# Questions at a Basic, Greasy Groove: Designing a Binder for a CHC2 Zinc Finger

The target is a zinc finger CHC2-type domain-containing protein from a Gammaproteobacteria bacterium, a fold best known from bacterial DNA primases. Its binding site poses a mixed chemical problem. Arg31, Lys33 and Lys35 make one side strongly basic, while Ile38, Phe59, Tyr61 and Phe63 offer greasy and aromatic surface, with Thr48, Ser50, Thr52 and Thr54 adding polar spots. How can one small protein satisfy all of these at once?

Target sequence: MSLAPIPQEFINELLARVDIVQLIDARVPLRKKGKNYIACCPFHAEKTPSFTVTPEKQFYYCFGCSVGGNALSFLMEYEKLSFVEAVYTSSATSKTSRI

The binder is a 91-residue helical miniprotein. Its third and fourth helices, and the loop joining them, face the site.

Starting binder sequence: HSSSEKRRIIMIISLMMELLDDMAGEGVNPAEVRKLKRNARKIRKSVDDDEKEALIALKKIARGIWEMIIEKDDVSDDVVDRVVDLMYMFR

Predicted complex (target, then binder):
């Protein structure tokens, strides 16, 4: 919204509805390792996976290049989206979009 | 006088040593485990000299731990999850 900041409560509700694992896996194939998911990082070159997605925290982190964040920040960085575009895209990939 | 950063470094080393012992107990590369433990002990002795350098060196050890377990099918979920938690401490 160009005239007012988006409330933190709205952001929190959106993030609670989005499955970060499903959202990232659609773009960067993940494999399960323990309670986490892993891949080679999409933001720097590597052959050994150091990109992690933690469903319990709804957070990703790469311990090779130190990037990390939530589902919205992933979309903004990976697809070069504005905040508003990331909100729209994340809503479209909601794990319960029909309900 | 111990800084909060020094206390964090000592905690990382303690958790790392316990994790390395459990990895060896699960049969993960005992020779490399011994090498990494020696390196962690050296860092502990010199942490007062340069806390930033200590953290950089510890992060390299944590990466080595990760590389030992990432492709092994038979590492317990407990060990895997503790490695990820350890890496988060470097953020």

Structures and binding changes alike are computed predictions here; nothing has been measured. Each round tests one or more mutations on the working design, meaning the best binder so far, which at first is the starting binder.

## 1. Arg63→Gly, Glu67→Tyr and Asp81→His

Is the predicted effect of combining Arg63→Gly, Glu67→Tyr and Asp81→His on affinity positive, negative or null? On helix 3, Arg63 makes only slight contact with the target, around Ser50 and Phe63, and Glu67 makes none that lasts. On helix 4, Asp81 hydrogen-bonds to target Asn36 and the backbone of Lys35, and packs against Lys35.

Negative, and by a large margin in the prediction, so the working design stays as it is. Tyr67 now packs on target Thr48, but Gly63 has no steady contact and His81 only grazes Glu56. Losing an acid beside the target's lysines may be part of the cost, though three mutations made together cannot be separated.

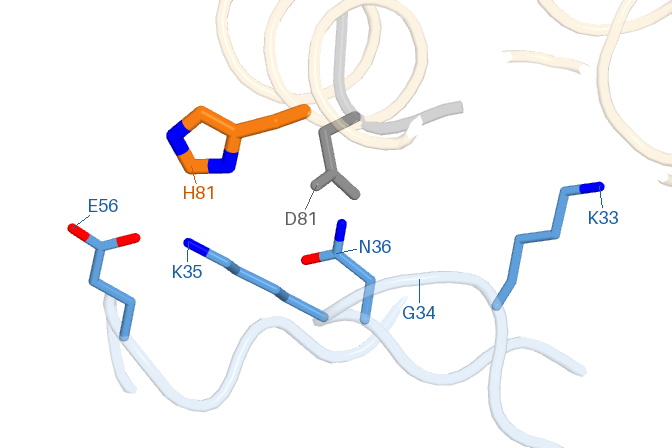
Close-up of Asp81→His near target residues Lys33, Gly34, Lys35, Asn36 and Glu56, with the old side chain gray, the new one orange and the target's residues blue. Here and below, any dashes link polar atoms that lie close in one sampled model; some don't hold up in repeat predictions, and the text doesn't count them.

## 2. Val80→His

Is the Val80→His variant going to bind the target worse? Val80, on helix 4, rests its greasy side chain on target Lys33, a charged partner.

No, better, according to the prediction, and His80 joins the working design. The histidine itself touches Lys33 only lightly. Elsewhere, binder Asp73 gains a salt bridge with Lys33, Arg63 a hydrogen bond to Ser50, and Glu71 packing on Pro49, while Ile69 and Ile70 lose backbone hydrogen bonds to Lys33 and Trp66 leaves Ile38. A polar side chain probably suits this charged neighborhood better than valine, but the benefit looks largely indirect.

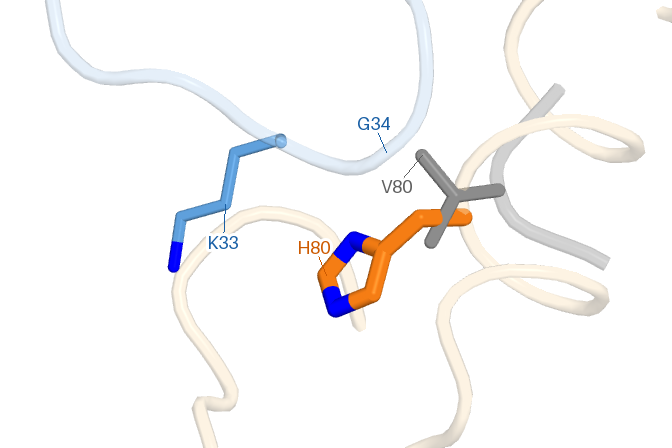
Close-up of Val80→His beside target residues Lys33 and Gly34.

## 3. Lys59→Glu

Would the Lys59→Glu variant be preferred over the working design for engaging the target? Lys59 sits on helix 3 and currently has no steady contact with the target.

No, the working design is predicted to bind better and is kept. Glu59 makes no steady contact either. The visible changes lie in the loop, where binder Glu71 loses its salt bridge with target Arg31 and its packing on Pro49, while Asp73 now pairs with Arg31. The contacts do not show how residue 59 would cause this.

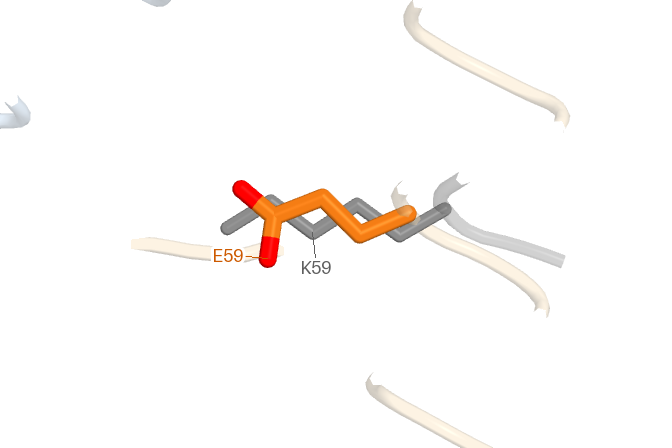
Close-up of Lys59→Glu, with no target residue close enough to be drawn.

## 4. Ile70→Val, Asp77→His and Tyr88→His

Could you help me understand the effect of Ile70→Val, Asp77→His and Tyr88→His together on how well the binder recognizes the target? Ile70, in the loop, packs on target Ile38. Asp77, on helix 4, lies against Gly34. Tyr88, near the end of that helix, hydrogen-bonds to Thr54 and packs on Lys57, Tyr61 and Phe63.

Predicted recognition suffers badly, and none of the three is kept. Val70 has a backbone hydrogen bond to target Lys33 but no longer packs on Ile38, His77 has no steady contact, and His88 packs on Phe59 and Tyr61 without the bond to Thr54. Histidine is smaller than tyrosine, which may matter on this aromatic surface, but the blame cannot be divided.

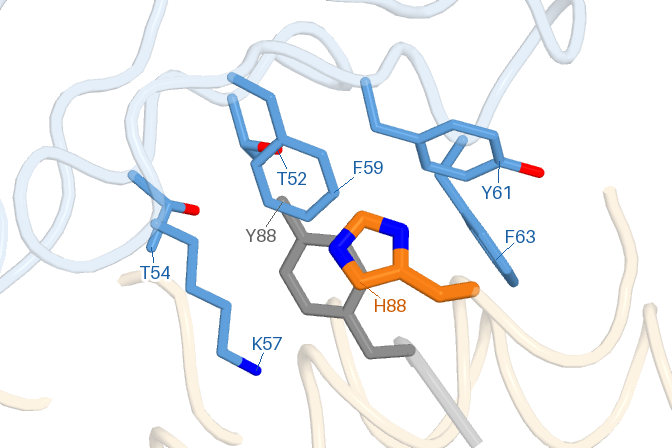
Close-up of Tyr88→His among target residues Thr52, Thr54, Lys57, Phe59, Tyr61 and Phe63.

## 5. Tyr88→Leu

How does Tyr88→Leu on its own alter the interaction between binder and target? The tyrosine still offers its hydrogen bond to target Thr54 and its packing on Lys57, Tyr61 and Phe63.

The interaction is predicted to be diminished, so Tyr88 stays. Leu88 packs on Phe59 and Tyr61 but cannot hydrogen-bond to Thr54, and the binder's Asp73 also loses its salt bridge with Lys33. Leucine is greasy, but it lacks both the aromatic ring and the hydroxyl, a likely reason for the loss.

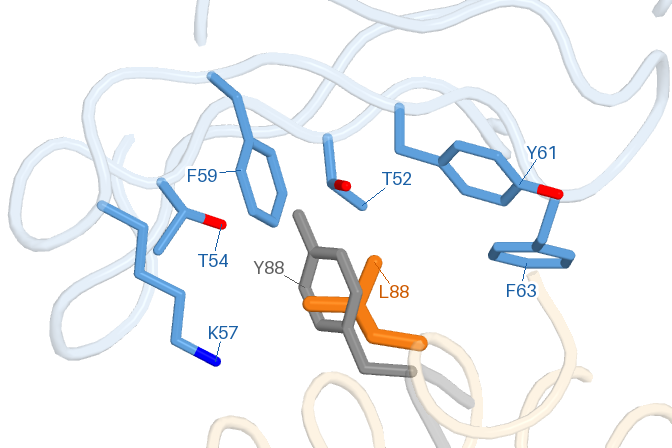
Close-up of Tyr88→Leu among target residues Thr52, Thr54, Lys57, Phe59, Tyr61 and Phe63.

## 6. Tyr88→Trp

What is the likely effect of Tyr88→Trp? Again the residue at stake bonds to target Thr54 and packs on Lys57, Tyr61 and Phe63, but this time the replacement is a larger aromatic.

Likely no real change in binding, by the prediction, and the working design keeps its tyrosine. Trp88 packs on Phe59, Tyr61 and Phe63 while giving up the hydrogen bond to Thr54. Its broad aromatic surface plausibly makes up for that lost bond.

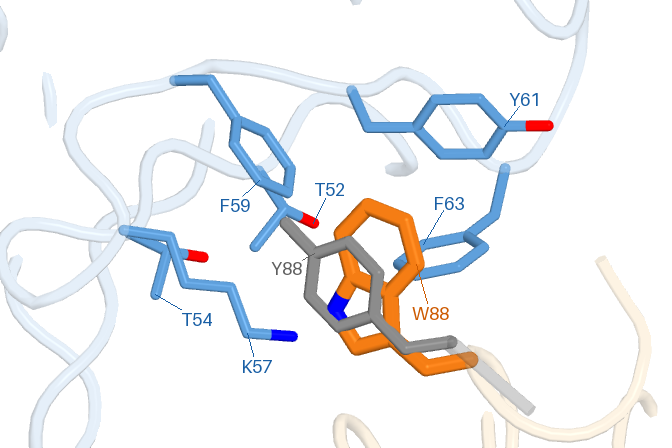
Close-up of Tyr88→Trp among target residues Thr52, Thr54, Lys57, Phe59, Tyr61 and Phe63.

## 7. Arg91→Tyr

Is the effect of Arg91→Tyr on affinity positive, negative or null? Arg91 is the binder's last residue, and it packs on target Phe59 and Tyr61.

Negative, says the prediction, and Arg91 remains. Tyr91 packs on target Tyr61 and hydrogen-bonds to it, yet the whole binder shifts. Arg63 loses its bond to Ser50, Trp66 its bond to the backbone of Pro49, and Ile70 its packing on Ile38. The local gain probably fails to repay these losses.

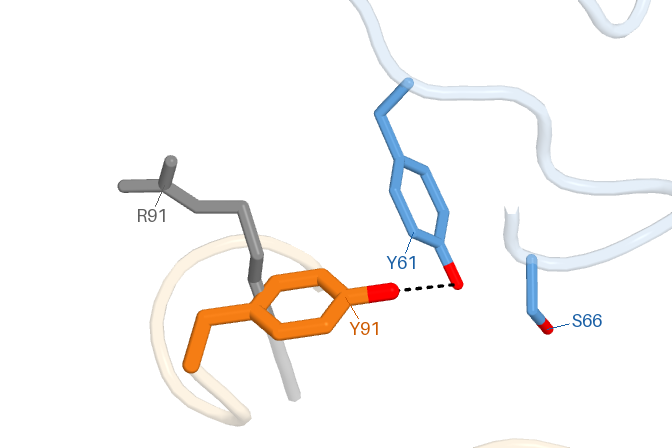
Close-up of Arg91→Tyr near target residues Tyr61 and Ser66, with the old binder laid onto the new pose.

## 8. Asp73→Lys

Is the Asp73→Lys variant going to bind the target worse? In the loop, Asp73 forms a salt bridge with target Lys33.

Yes, worse, as predicted, and Asp73 is retained. Lys73 has only a faint contact with Lys33, and binder Glu71 also loses its salt bridge with Arg31. The simplest inference is charge: the mutation swaps an attraction for a repulsion between two lysines.

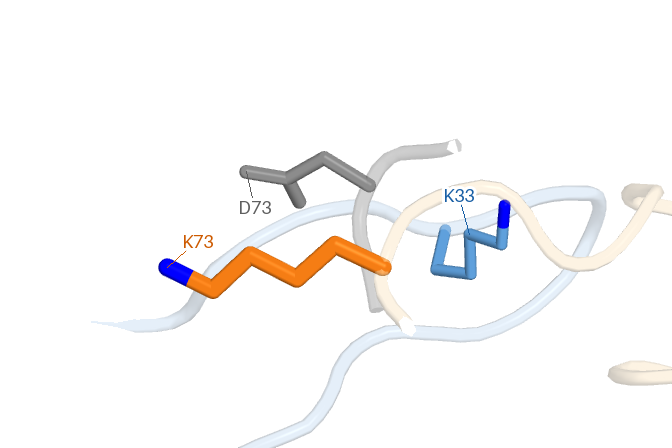
Close-up of Asp73→Lys beside target residue Lys33.

## 9. Asp81→His

Would Asp81→His, now tested alone, be preferred over the working design? Asp81 packs on target Gly34 and Lys35 and hydrogen-bonds to the backbone of Lys35.

No, the working design is predicted to bind far better, and it keeps Asp81. His81 still packs on Lys35, but the hydrogen bond is gone. A new one, from His80 to the backbone of Lys33, does not rescue the design. The lost negative charge near Lys33 and Lys35 is a likely contributor.

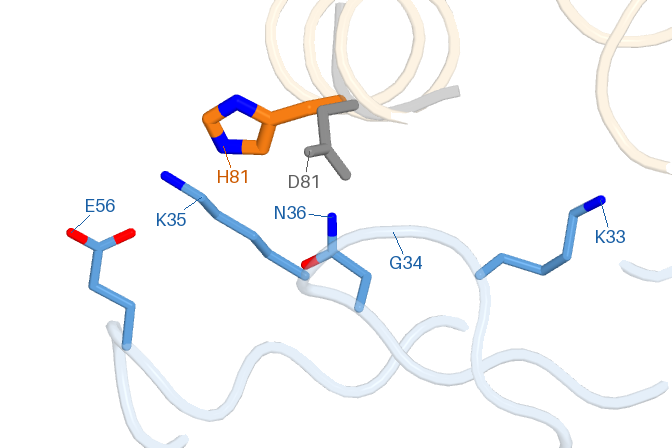
Close-up of Asp81→His near target residues Lys33, Gly34, Lys35, Asn36 and Glu56.

## 10. Glu71→Phe

Can you help me see what Glu71→Phe does to the binder's recognition of the target? Glu71, in the loop, forms a salt bridge with target Arg31 and packs on Pro49.

Recognition is predicted to suffer, so Glu71 stays. Phe71 packs on both Thr48 and Pro49, and Trp66 regains contact with Ile38, but Arg31 loses its acidic partner. Extra greasy contact here apparently does not replace that charge pairing.

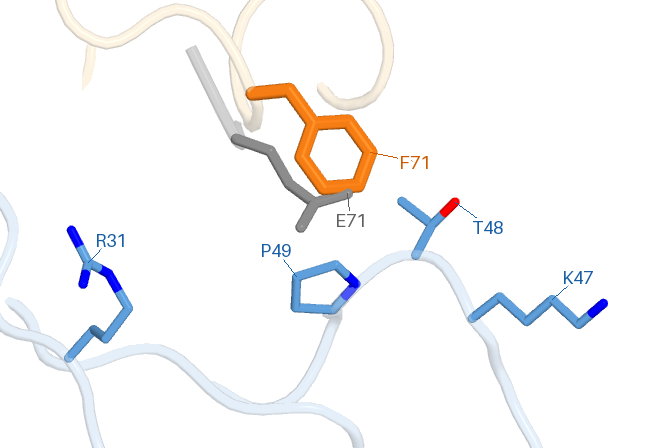
Close-up of Glu71→Phe among target residues Arg31, Lys47, Thr48 and Pro49.

## 11. Arg63→Leu

How does Arg63→Leu alter the interaction? Arg63 hydrogen-bonds to target Ser50 and to the backbone of Phe63.

It is diminished in the prediction, and the arginine is kept. Leu63 packs on target Phe63 but can make neither hydrogen bond, and the salt bridge between binder Asp73 and Lys33 also disappears. Losing polar contacts is the probable cost.

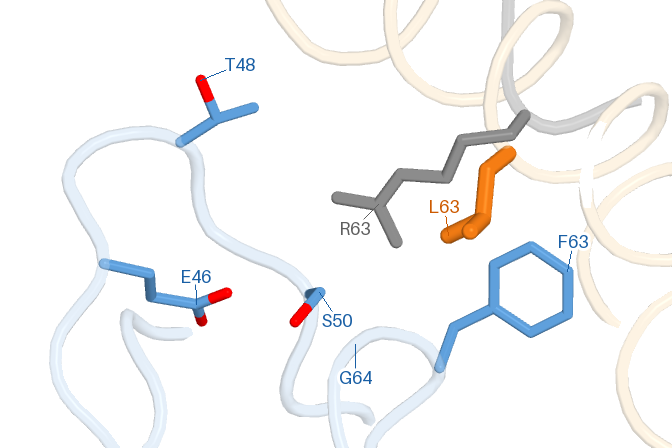
Close-up of Arg63→Leu among target residues Glu46, Thr48, Ser50, Phe63 and Gly64.

## 12. Lys59→Glu, Val79→Leu and Val84→Ile

What is the likely effect of Lys59→Glu, Val79→Leu and Val84→Ile made together? Lys59 and Val79 have no steady contact with the target, while Val84, on helix 4, packs on target Asn36.

Likely a gain in binding, by the prediction, and all three enter the working design. Ile84 still packs on Asn36, and the other two still touch nothing steadily. Hydrogen bonds from Arg63 to Ser50 and from Tyr88 to Thr54 are actually lost, so the contacts do not explain the gain. Lys59→Glu alone was unfavorable in an earlier background, but the credit cannot be assigned within the trio.

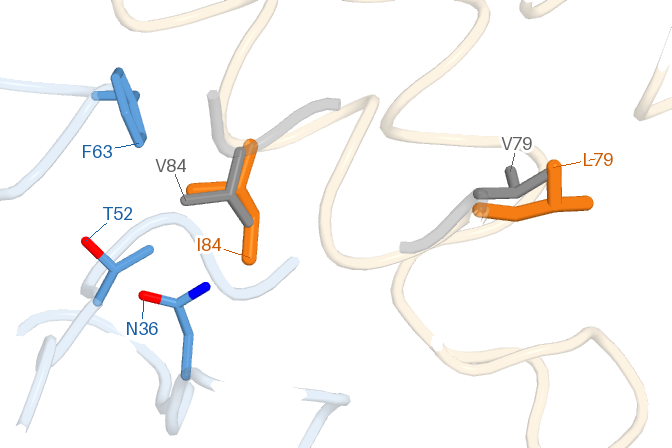
Close-up of Val84→Ile and Val79→Leu near target residues Asn36, Thr52 and Phe63.

## 13. Trp66→Phe

Is Trp66→Phe positive, negative or null for predicted affinity? Trp66, on helix 3, hydrogen-bonds to the backbone of target Pro49 and packs on Ser50, Thr52 and Phe63.

Negative, so Trp66 remains. Phe66 packs only on Ser50 and Phe63, and Glu71 loses its salt bridge with target Arg31. Phenylalanine is smaller and has no side-chain group able to hydrogen-bond, which plausibly accounts for much of the loss.

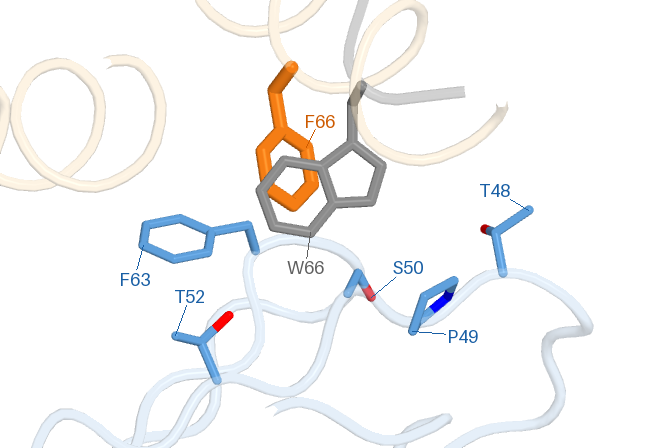
Close-up of Trp66→Phe among target residues Thr48, Pro49, Ser50, Thr52 and Phe63.

## 14. Glu71→Trp, His80→Glu and Arg91→Asp

Is the variant carrying Glu71→Trp, His80→Glu and Arg91→Asp going to bind worse? Glu71 pairs with target Arg31 and packs on Pro49, His80 packs on Lys33, and Arg91 packs on Tyr61.

Yes, far worse in the prediction, and all three are dropped. Trp71 packs on Thr48 and Pro49 without the salt bridge. Glu80 gains a salt bridge with Lys33 and a hydrogen bond to the backbone of Gly34, and Asp91 bonds to Tyr61. Losing the acid opposite Arg31 may again hurt, but the separate contributions are unknown.

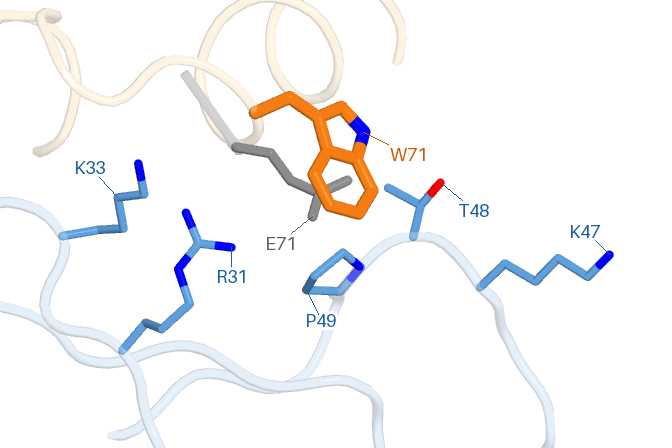
Close-up of Glu71→Trp among target residues Arg31, Lys33, Lys47, Thr48 and Pro49.

## 15. Met87→Ile

Would the Met87→Ile variant be preferred for engaging the target? Met87, on helix 4, packs on target Phe63.

No, the working design is predicted to bind far better, and Met87 stays. Ile87 touches both Tyr61 and Phe63, while Tyr88 lets go of Phe63 and Arg63 packs there instead. This contact list looks no poorer than before, so it does not explain so large a loss.

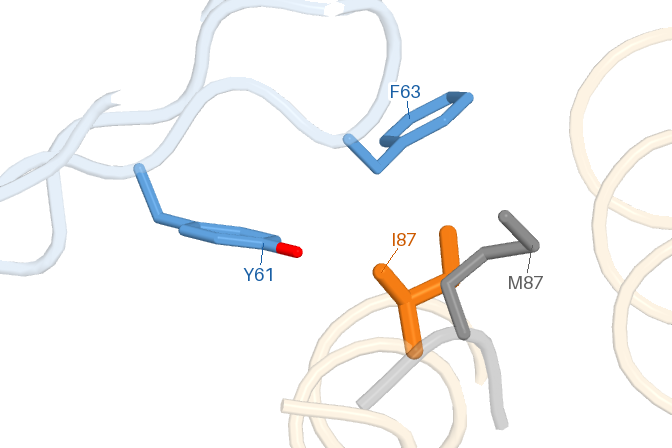
Close-up of Met87→Ile beside target residues Tyr61 and Phe63.

## 16. Arg63→Ser, Ile70→Met and Asp74→Gly

What do Arg63→Ser, Ile70→Met and Asp74→Gly together do to recognition? Arg63 hydrogen-bonds to the backbone of target Phe63. Ile70 packs on Ile38 and has a backbone hydrogen bond to Lys33. Asp74, in the loop, has no steady contact.

Predicted recognition suffers heavily, and the working design is unchanged. Ser63 and Gly74 make no steady contact, and Met70 only brushes Thr48 and Pro49. The salt bridges from Glu71 to Arg31 and from Asp73 to Lys33 also vanish, a plausible cause of the drop, whichever mutation is behind it.

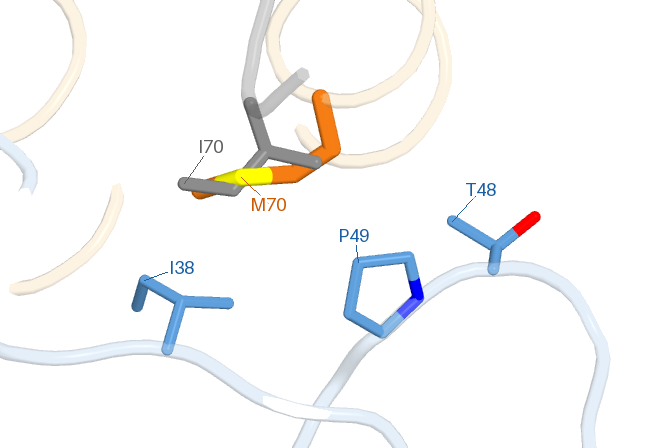
Close-up of Ile70→Met near target residues Ile38, Thr48 and Pro49.

## 17. Arg63→Gly, Glu67→Arg and Ile84→Val

How do Arg63→Gly, Glu67→Arg and Ile84→Val alter the interaction? Arg63 bonds to the backbone of target Phe63, Glu67 now hydrogen-bonds to Thr48 and packs on it, and Ile84 packs on Asn36.

It is greatly diminished in the prediction, and none is adopted. Gly63 and Arg67 have no steady contact, Val84 packs on Phe63 instead, and the binder shifts. Trp66 loses its bond to the backbone of Pro49, and Glu71 its salt bridge with Arg31. Two polar contacts go with the replaced side chains, a likely but unapportioned cost.

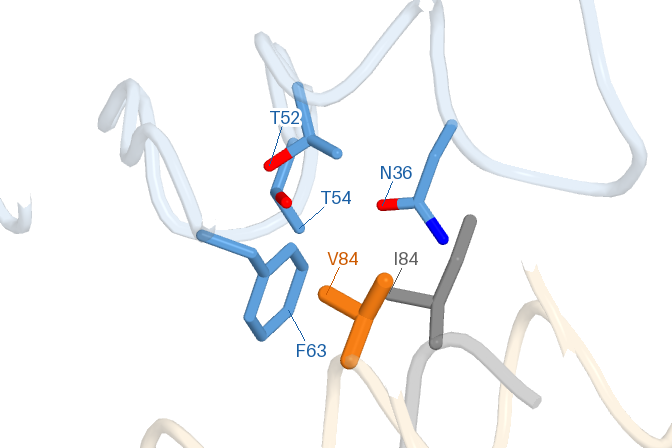
Close-up of Ile84→Val near target residues Asn36, Thr52, Thr54 and Phe63.

## Which design comes out on top?

The best is the working design from round 12, predicted to bind far more strongly than the starting binder. It carries Lys59→Glu, Val79→Leu, Val80→His and Val84→Ile.

Final binder sequence: HSSSEKRRIIMIISLMMELLDDMAGEGVNPAEVRKLKRNARKIRKSVDDDEKEALIALEKIARGIWEMIIEKDDVSDDLHDRVIDLMYMFR

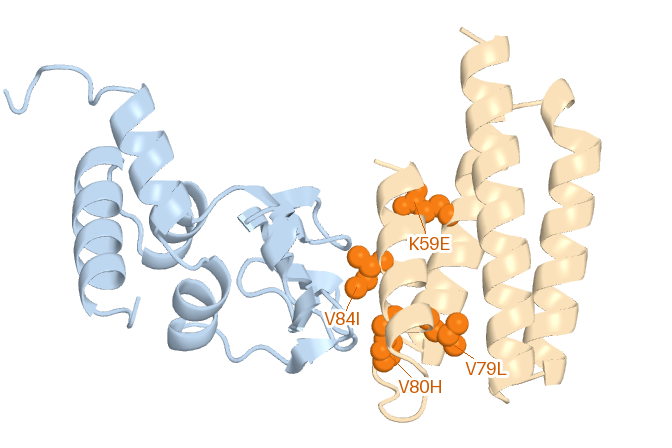
The whole final complex, target pale blue and binder pale orange, with the side chains that differ from the start as orange spheres.

## What does this target want from a binder?

The predictions favor acids facing the basic side: Glu71 toward Arg31, Asp73 toward Lys33, and Asp81 beside Lys35. Each was replaced alone at a predicted cost, greatest at Asp81. Asp77 may belong with them, but it was changed only in company.

On the greasy side, they favor a large aromatic at 88, where Tyr and Trp score alike and Leu falls short, Trp rather than Phe at 66, and Met rather than Ile at 87. Arg63 and Arg91 are best kept: Leu at 63 and Tyr at 91 each lose ground alone.

At position 80, His beats Val. Ile84 arrived with a gain, and its return to Val came with a loss, but always alongside other mutations, so that preference is tentative, as are those for Ile70 and Glu67.

What to avoid, then, is trading an acid near the lysines and arginine for a neutral, greasy or basic residue, or shrinking the aromatics. New local contacts are no guarantee either, since several variants gain some and are still predicted to bind worse.